# Tuning a nanobody against nuclear transport factor 2

The target was nuclear transport factor 2 from *Kluyveromyces lactis*.

Target sequence: MSVDFSSLAQQFTEFYYNQFDSDRTQLGNLYREQSMLTFETTQLQGAKDIVEKLVSLPFQKVAHRITTLDAQPASPNGDVLVMITGDLLIDEEQNPQRFSQVFHLMPEGSSYYVYNDIFRLNYSA

Starting nanobody, numbered sequentially along the chain: QLQLVESGGGLVQAGGSMRLSCAASRNDKFSFMGWHRQAPGKQRELVAKIGELFLMYADSVKGRFTISRDNTKNTVYLQMNSLKVEDTAVYYCAAYDLGTKTTYWGQGTQVTVSS

All structures and changes in binding described here were predicted, not measured.

## 1. G51A and E52R

In the binder's CDR2 loop, G51 grazed target F15 and E52 hydrogen-bonded to target Q11. With G51A and E52R, computed binding went down, so the starting design remained the parent. No reliable pose emerged to show whether the added methyl group or the reversed charge was responsible.

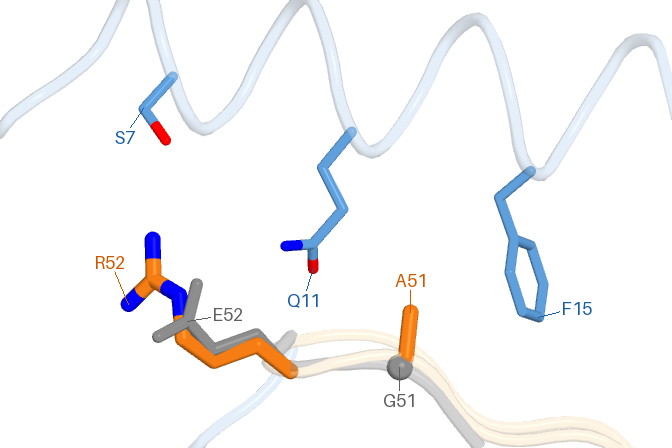
G51A and E52R near target S7, Q11 and F15, with old side chains gray, new ones orange and target residues blue. The close-ups each come from a single predicted structure, whose polar contacts are dashed; the discussion ignores those that don't recur across predictions.

## 2. K29D and F54L

K29D changed a CDR1 residue with no stable target contact, while F54L removed a ring nestled among target L8, Q11, F12, F15 and Y112. Computed binding hardly moved, and the parent stayed. In a shifted pose, the leucine still reached target L8, Q11 and F12, suggesting that a smaller hydrophobic side chain could serve.

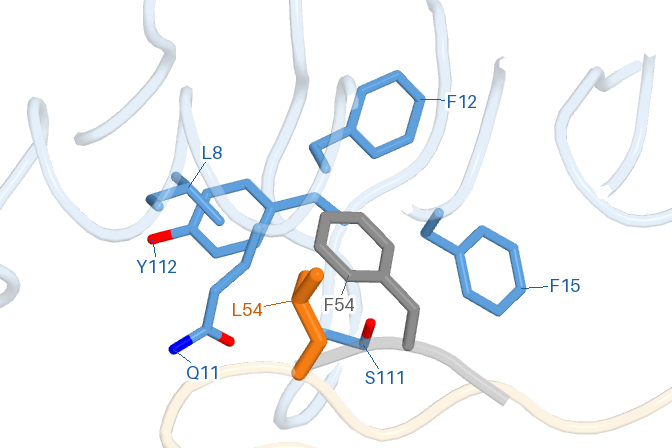
F54L among target L8, Q11, F12, F15, S111 and Y112.

## 3. L53F and F54H

This candidate paired L53F, at a residue resting on target L8 and Y112, with F54H next door. By the model, it was far less likely to bind. It could not be placed with confidence; polar histidine may have suited the largely hydrophobic patch poorly, though neither replacement was tested alone.

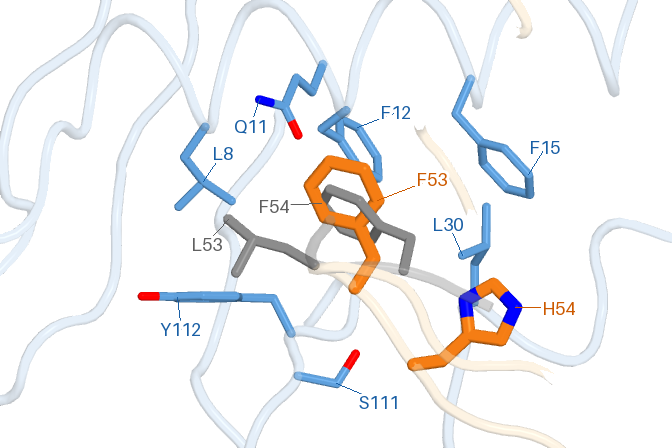
L53F and F54H with target L8, Q11, F12, F15, L30, S111 and Y112.

## 4. F54Y and L55V

F54Y added a hydroxyl to the ring in that patch, and L55V shortened a residue that brushed target F15. Computed binding fell sharply, leaving no dependable pose. Burying a hydroxyl without a partner is costly, which is one possible explanation.

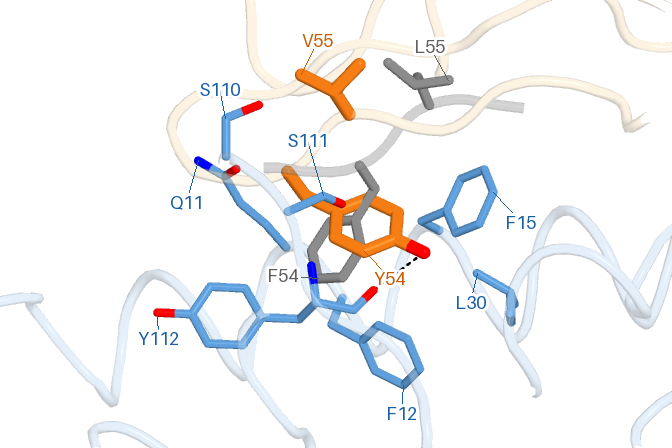
F54Y and L55V with target Q11, F12, F15, L30, S110, S111 and Y112.

## 5. E52L and F54D

E52L removed a hydrogen-bond partner of target Q11, while F54D replaced the ring lying against target F12 and F15. The model rated binding much less likely. The pose was uncertain, but a charge would be expected to fare badly among such oily side chains.

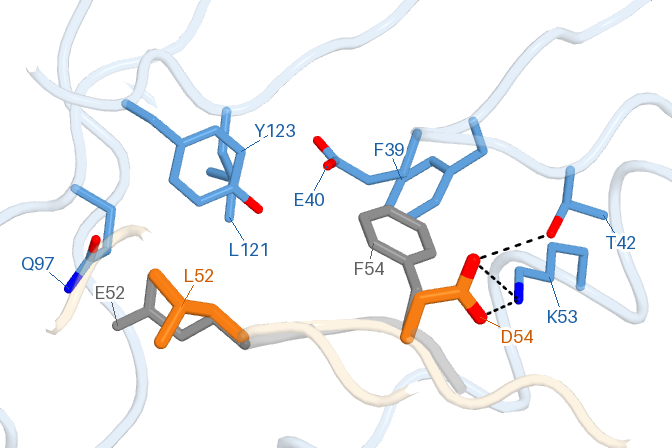
E52L and F54D, with the parent overlaid on the new pose, near target F39, E40, T42, K53, Q97, L121 and Y123.

## 6. K49F and M56Q

Binder K49 lay across target F15 and hydrogen-bonded to N18 and Q19; binder M56 touched target F15, Q19, N29 and L30. After K49F and M56Q, computed binding dropped steeply. There was no trustworthy pose, although phenylalanine's inability to make lysine's hydrogen bonds may have contributed.

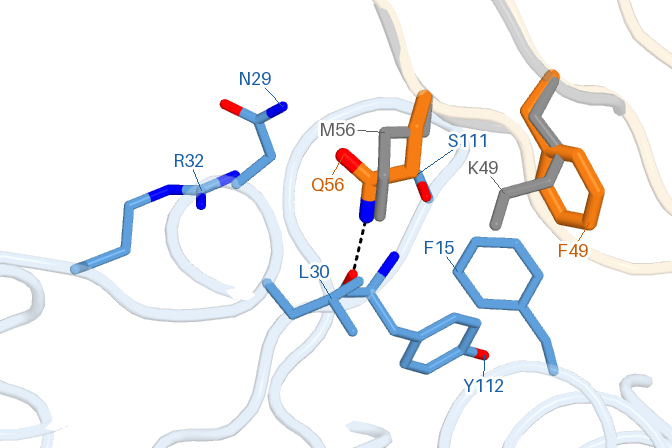
K49F and M56Q, with the parent overlaid on the new pose, near target F15, N29, L30, R32, S111 and Y112.

## 7. E52R and L55T

E52R again reversed the charge beside target Q11, now with L55T at the edge of target F15. This candidate was far less likely to bind, by the model, and lacked a convincing pose. Both candidates with this arginine had lost ground, casting suspicion on it without isolating it.

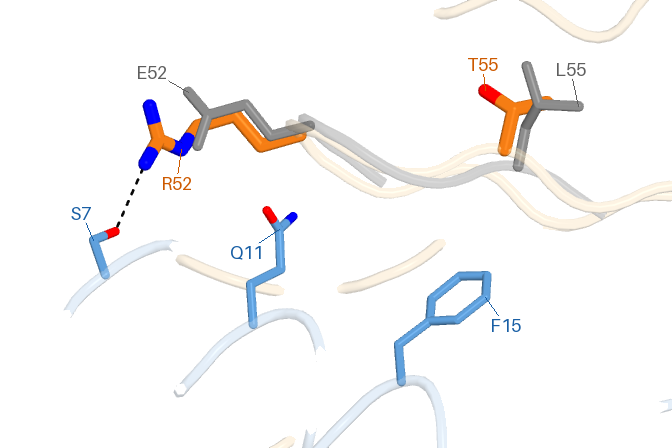
E52R and L55T near target S7, Q11 and F15.

## 8. L55I and L98R

L55I reshaped the residue skimming target F15, and L98R replaced a CDR3 leucine that leaned on target E14. Computed binding went up, and this candidate became the parent. The arginine lay against target Q10 and E14 and formed a salt bridge with E14, which also gained a hydrogen bond from binder S31. The isoleucine stayed peripheral, so charge pairing was a plausible, though unproven, reason.

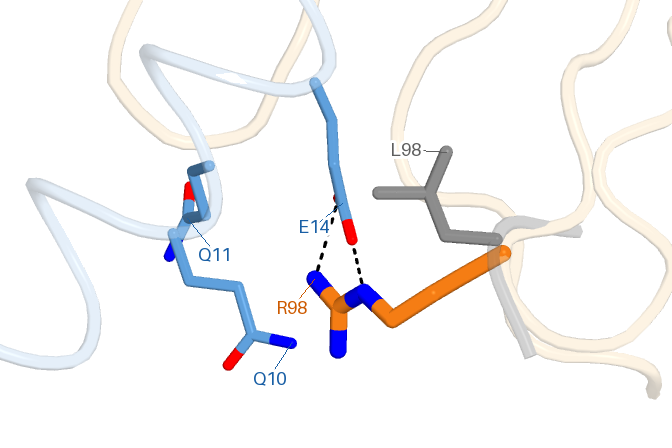
L98R beside target Q10, Q11 and E14.

## 9. F32L and R98Y

F32L removed a CDR1 ring covering target E14, F15 and N18, and R98Y removed the charged partner of E14. Binding became less likely in the model. The tyrosine turned to target Y17, N18 and the H64 backbone, and binder K101 paired with target D21. These gains apparently did not repay the contacts lost around target E14.

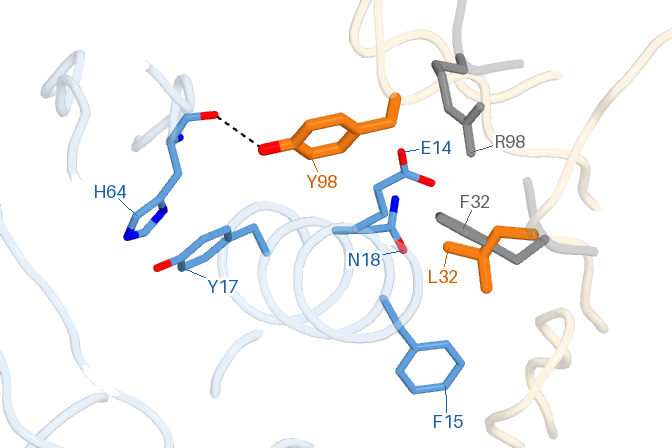
F32L and R98Y, with the parent overlaid on the new pose, near target E14, F15, Y17, N18 and H64.

## 10. E52S and M56Q

E52S shortened the side chain bonded to target Q11, while M56Q put an amide where methionine met target F15, Q19, N29 and L30. Computed binding went far down, with no reliable pose to explain why. This glutamine had now featured in two large losses, each with another replacement.

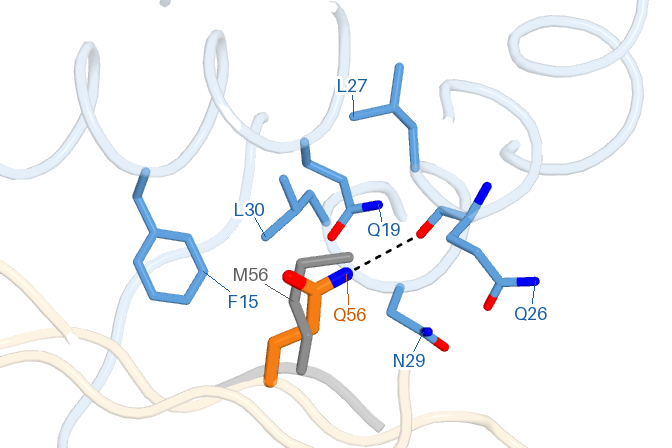
M56Q with target F15, Q19, Q26, L27, N29 and L30.

## 11. S31A and L53K

S31A removed a hydroxyl bonded to target E14. L53K changed a residue that touched target L8 and bonded through its backbone to target S111. The model found this candidate more likely to bind, making it the parent. The lysine kept both interactions, the alanine only grazed target E14, and binder M56 reached target Q26. These small changes did not clearly explain the gain.

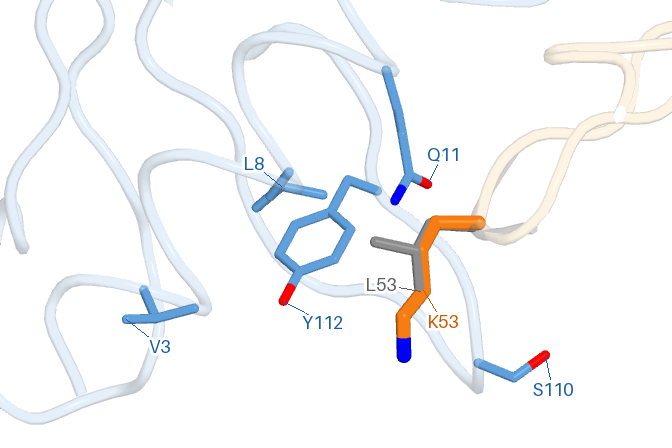
L53K near target V3, L8, Q11, S110 and Y112.

## 12. F32I and K53Y

F32I replaced the ring over target E14, F15 and N18, and K53Y replaced the lysine on target L8. Computed binding declined. The tyrosine spread across target V3, S7, L8, Q11 and Y112, but the isoleucine missed target N18, which also lost its bond to binder K49. As with F32L, the ring's reach may have been missed.

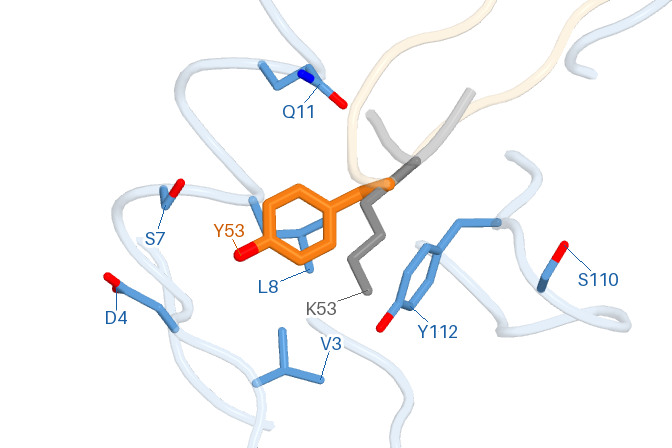
K53Y with target V3, D4, S7, L8, Q11, S110 and Y112.

## 13. M56H and Y57S

Binder M56 sat against target F15, Q19, Q26 and L30, while the backbone of binder Y57 bonded to target N29. M56H with Y57S made binding much less likely, by the model. Serine preserved the backbone bond and histidine bonded to the target's Q26 backbone, but target Q19 lost both its packing at binder position 56 and its bond to binder K49. The rigid ring may have fitted poorly there.

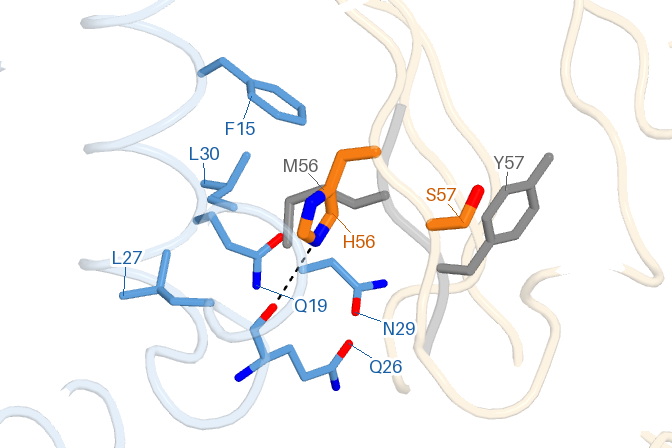
M56H and Y57S with target F15, Q19, Q26, L27, N29 and L30.

## 14. F54W and R98T

F54W enlarged the ring in the target's hydrophobic patch, and R98T replaced the arginine paired with target E14. The result was lower computed binding. Tryptophan stayed in the patch, reaching target L30 and bonding to the Y112 backbone, while threonine touched target E14 without a salt bridge. Either the extra bulk or the lost charge could have been the cost.

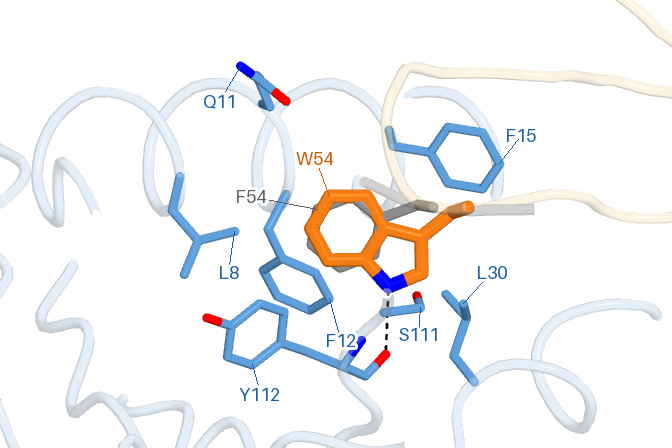
F54W among target L8, Q11, F12, F15, L30, S111 and Y112.

## 15. K53Y and M56I

K53Y returned beside target L8, joined by M56I at the residue touching target F15, Q19, Q26 and L30. Computed binding held about level, so the parent was retained. Tyrosine again broadened its contacts, and isoleucine covered much of methionine's ground. This hinted that F32I had been the liability in candidate 12, and that extra contacts need not help.

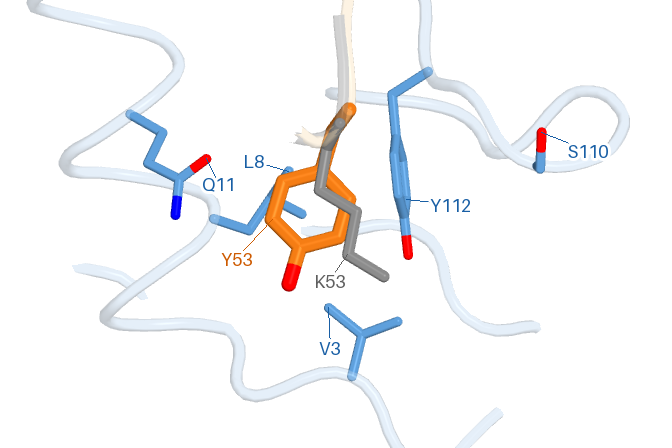
K53Y near target V3, L8, Q11, S110 and Y112.

## 16. A31N and A58Y

A31N and A58Y enlarged two alanines that just reached target E14 and Q26, respectively. By the model, the candidate was less likely to bind. Asparagine hydrogen-bonded to target E14 and tyrosine settled on Q26, but binder L46 lost Q26 and binder K49 lost its bond to the target's F15 backbone. The additions seemingly came at the expense of existing contacts.

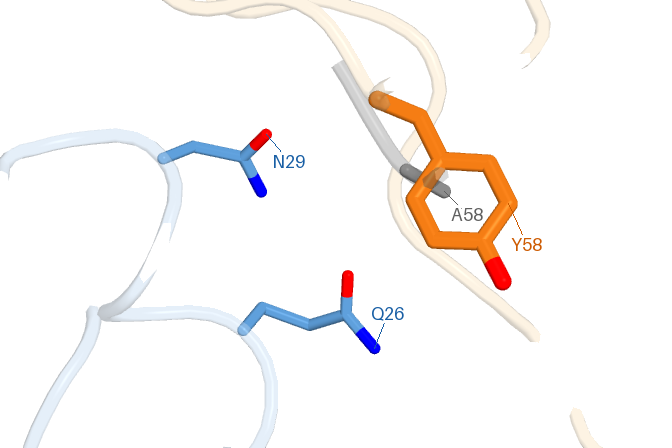
A58Y beside target Q26 and N29.

## 17. K49W and F54L

K49W replaced the lysine bonded to target N18, Q19 and the F15 backbone, while F54L shrank the residue in the hydrophobic patch. Computed binding slipped slightly. Tryptophan kept only the packing against target F15, and the pose shifted. New bonds from the binder's backbone to target Q11 and S110 may have cushioned the loss.

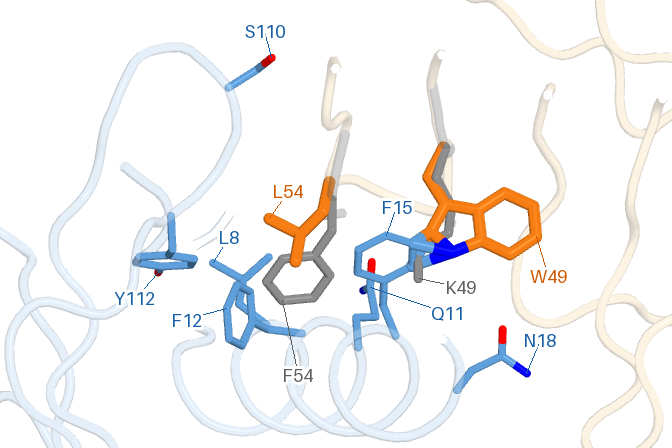
K49W and F54L, with the parent overlaid on the new pose, near target L8, Q11, F12, F15, N18, S110 and Y112.

## 18. E52H and M56N

E52H changed the glutamate bonded to target Q11, and M56N changed the methionine against target F15, Q19, Q26 and L30. Computed binding rose, and both replacements were carried forward. Histidine rested on target Q11 without the hydrogen bond. Asparagine still touched target F15 and L30 while bonding to Q19 and the Q26 backbone, and binder D59 gained bonds to target Q26 and N29. The short amide may have matched this polar rim in a way that longer glutamine could not, though histidine may share the credit.

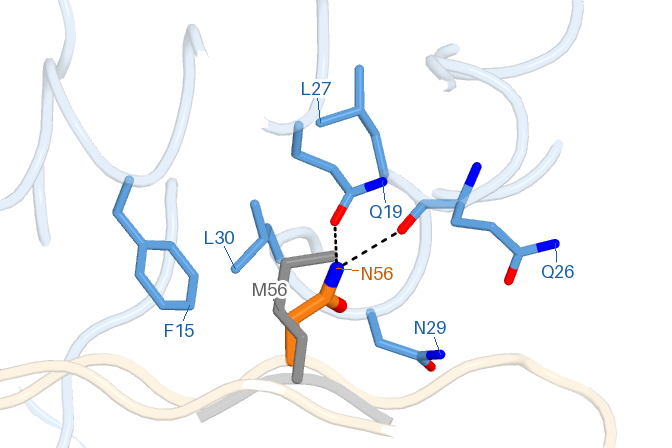
M56N with target F15, Q19, Q26, L27, N29 and L30.

## 19. K49N and I55Y

K49N shortened the lysine engaging target F15, N18 and Q19, and I55Y enlarged a residue skirting target F15, L30 and S111. The model judged binding far less likely. Tyrosine lay against target S111, but asparagine touched only target F15, probably being too short to maintain lysine's hydrogen bonds.

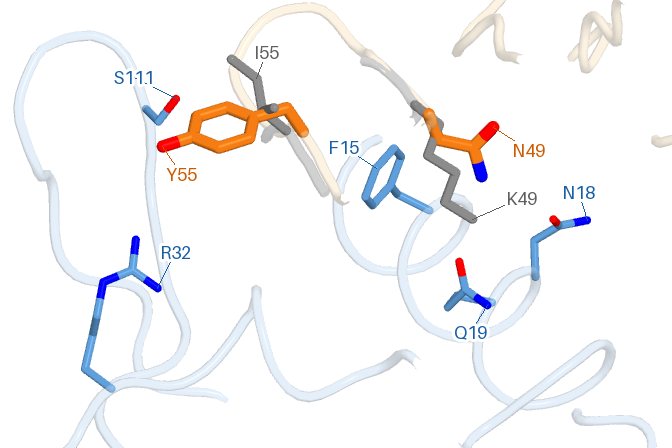
K49N and I55Y near target F15, N18, Q19, R32 and S111.

## What this target wants from a binder

Candidate 18 was the best overall, carrying S31A, E52H, L53K, L55I, M56N and L98R. By the model, it was far more likely to bind than the starting nanobody, and its interface was predicted with moderate confidence.

Final sequence: QLQLVESGGGLVQAGGSMRLSCAASRNDKFAFMGWHRQAPGKQRELVAKIGHKFINYADSVKGRFTISRDNTKNTVYLQMNSLKVEDTAVYYCAAYDRGTKTTYWGQGTQVTVSS

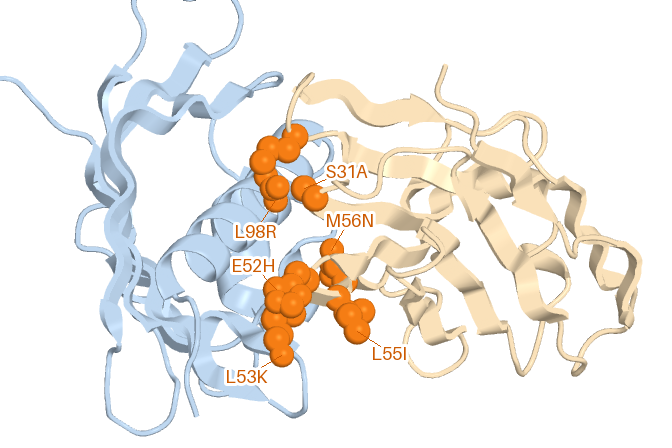
The final complex, with the target pale blue, the binder pale orange and side chains that differ from the start as orange spheres.

Replacements always came in pairs, so preferences at single positions remain inferences. At the centre, the predictions favored a hydrophobic side chain at binder position 54, where phenylalanine met target L8, Q11, F12, F15, L105 and Y112 and leucine was roughly tolerated. They also favored the ring of binder F32 over target E14, F15 and N18.

Around that core, they favored polar groups with suitable reach: binder K49 for target N18, Q19 and the F15 backbone, binder N56 for target Q19 and the Q26 backbone, and positively charged binder R98 for target E14. Binder H52 covered target Q11, while the backbones of binder K53 and Y57 held target S111, Y112 and N29.

On the binder, the predictions argued against histidine, tyrosine or aspartate at 54, smaller aliphatic residues at 32, glutamine or histidine at 56, arginine at 52, extra bulk at 31 and 58, and giving up the long, positive side chains at 49 and 98.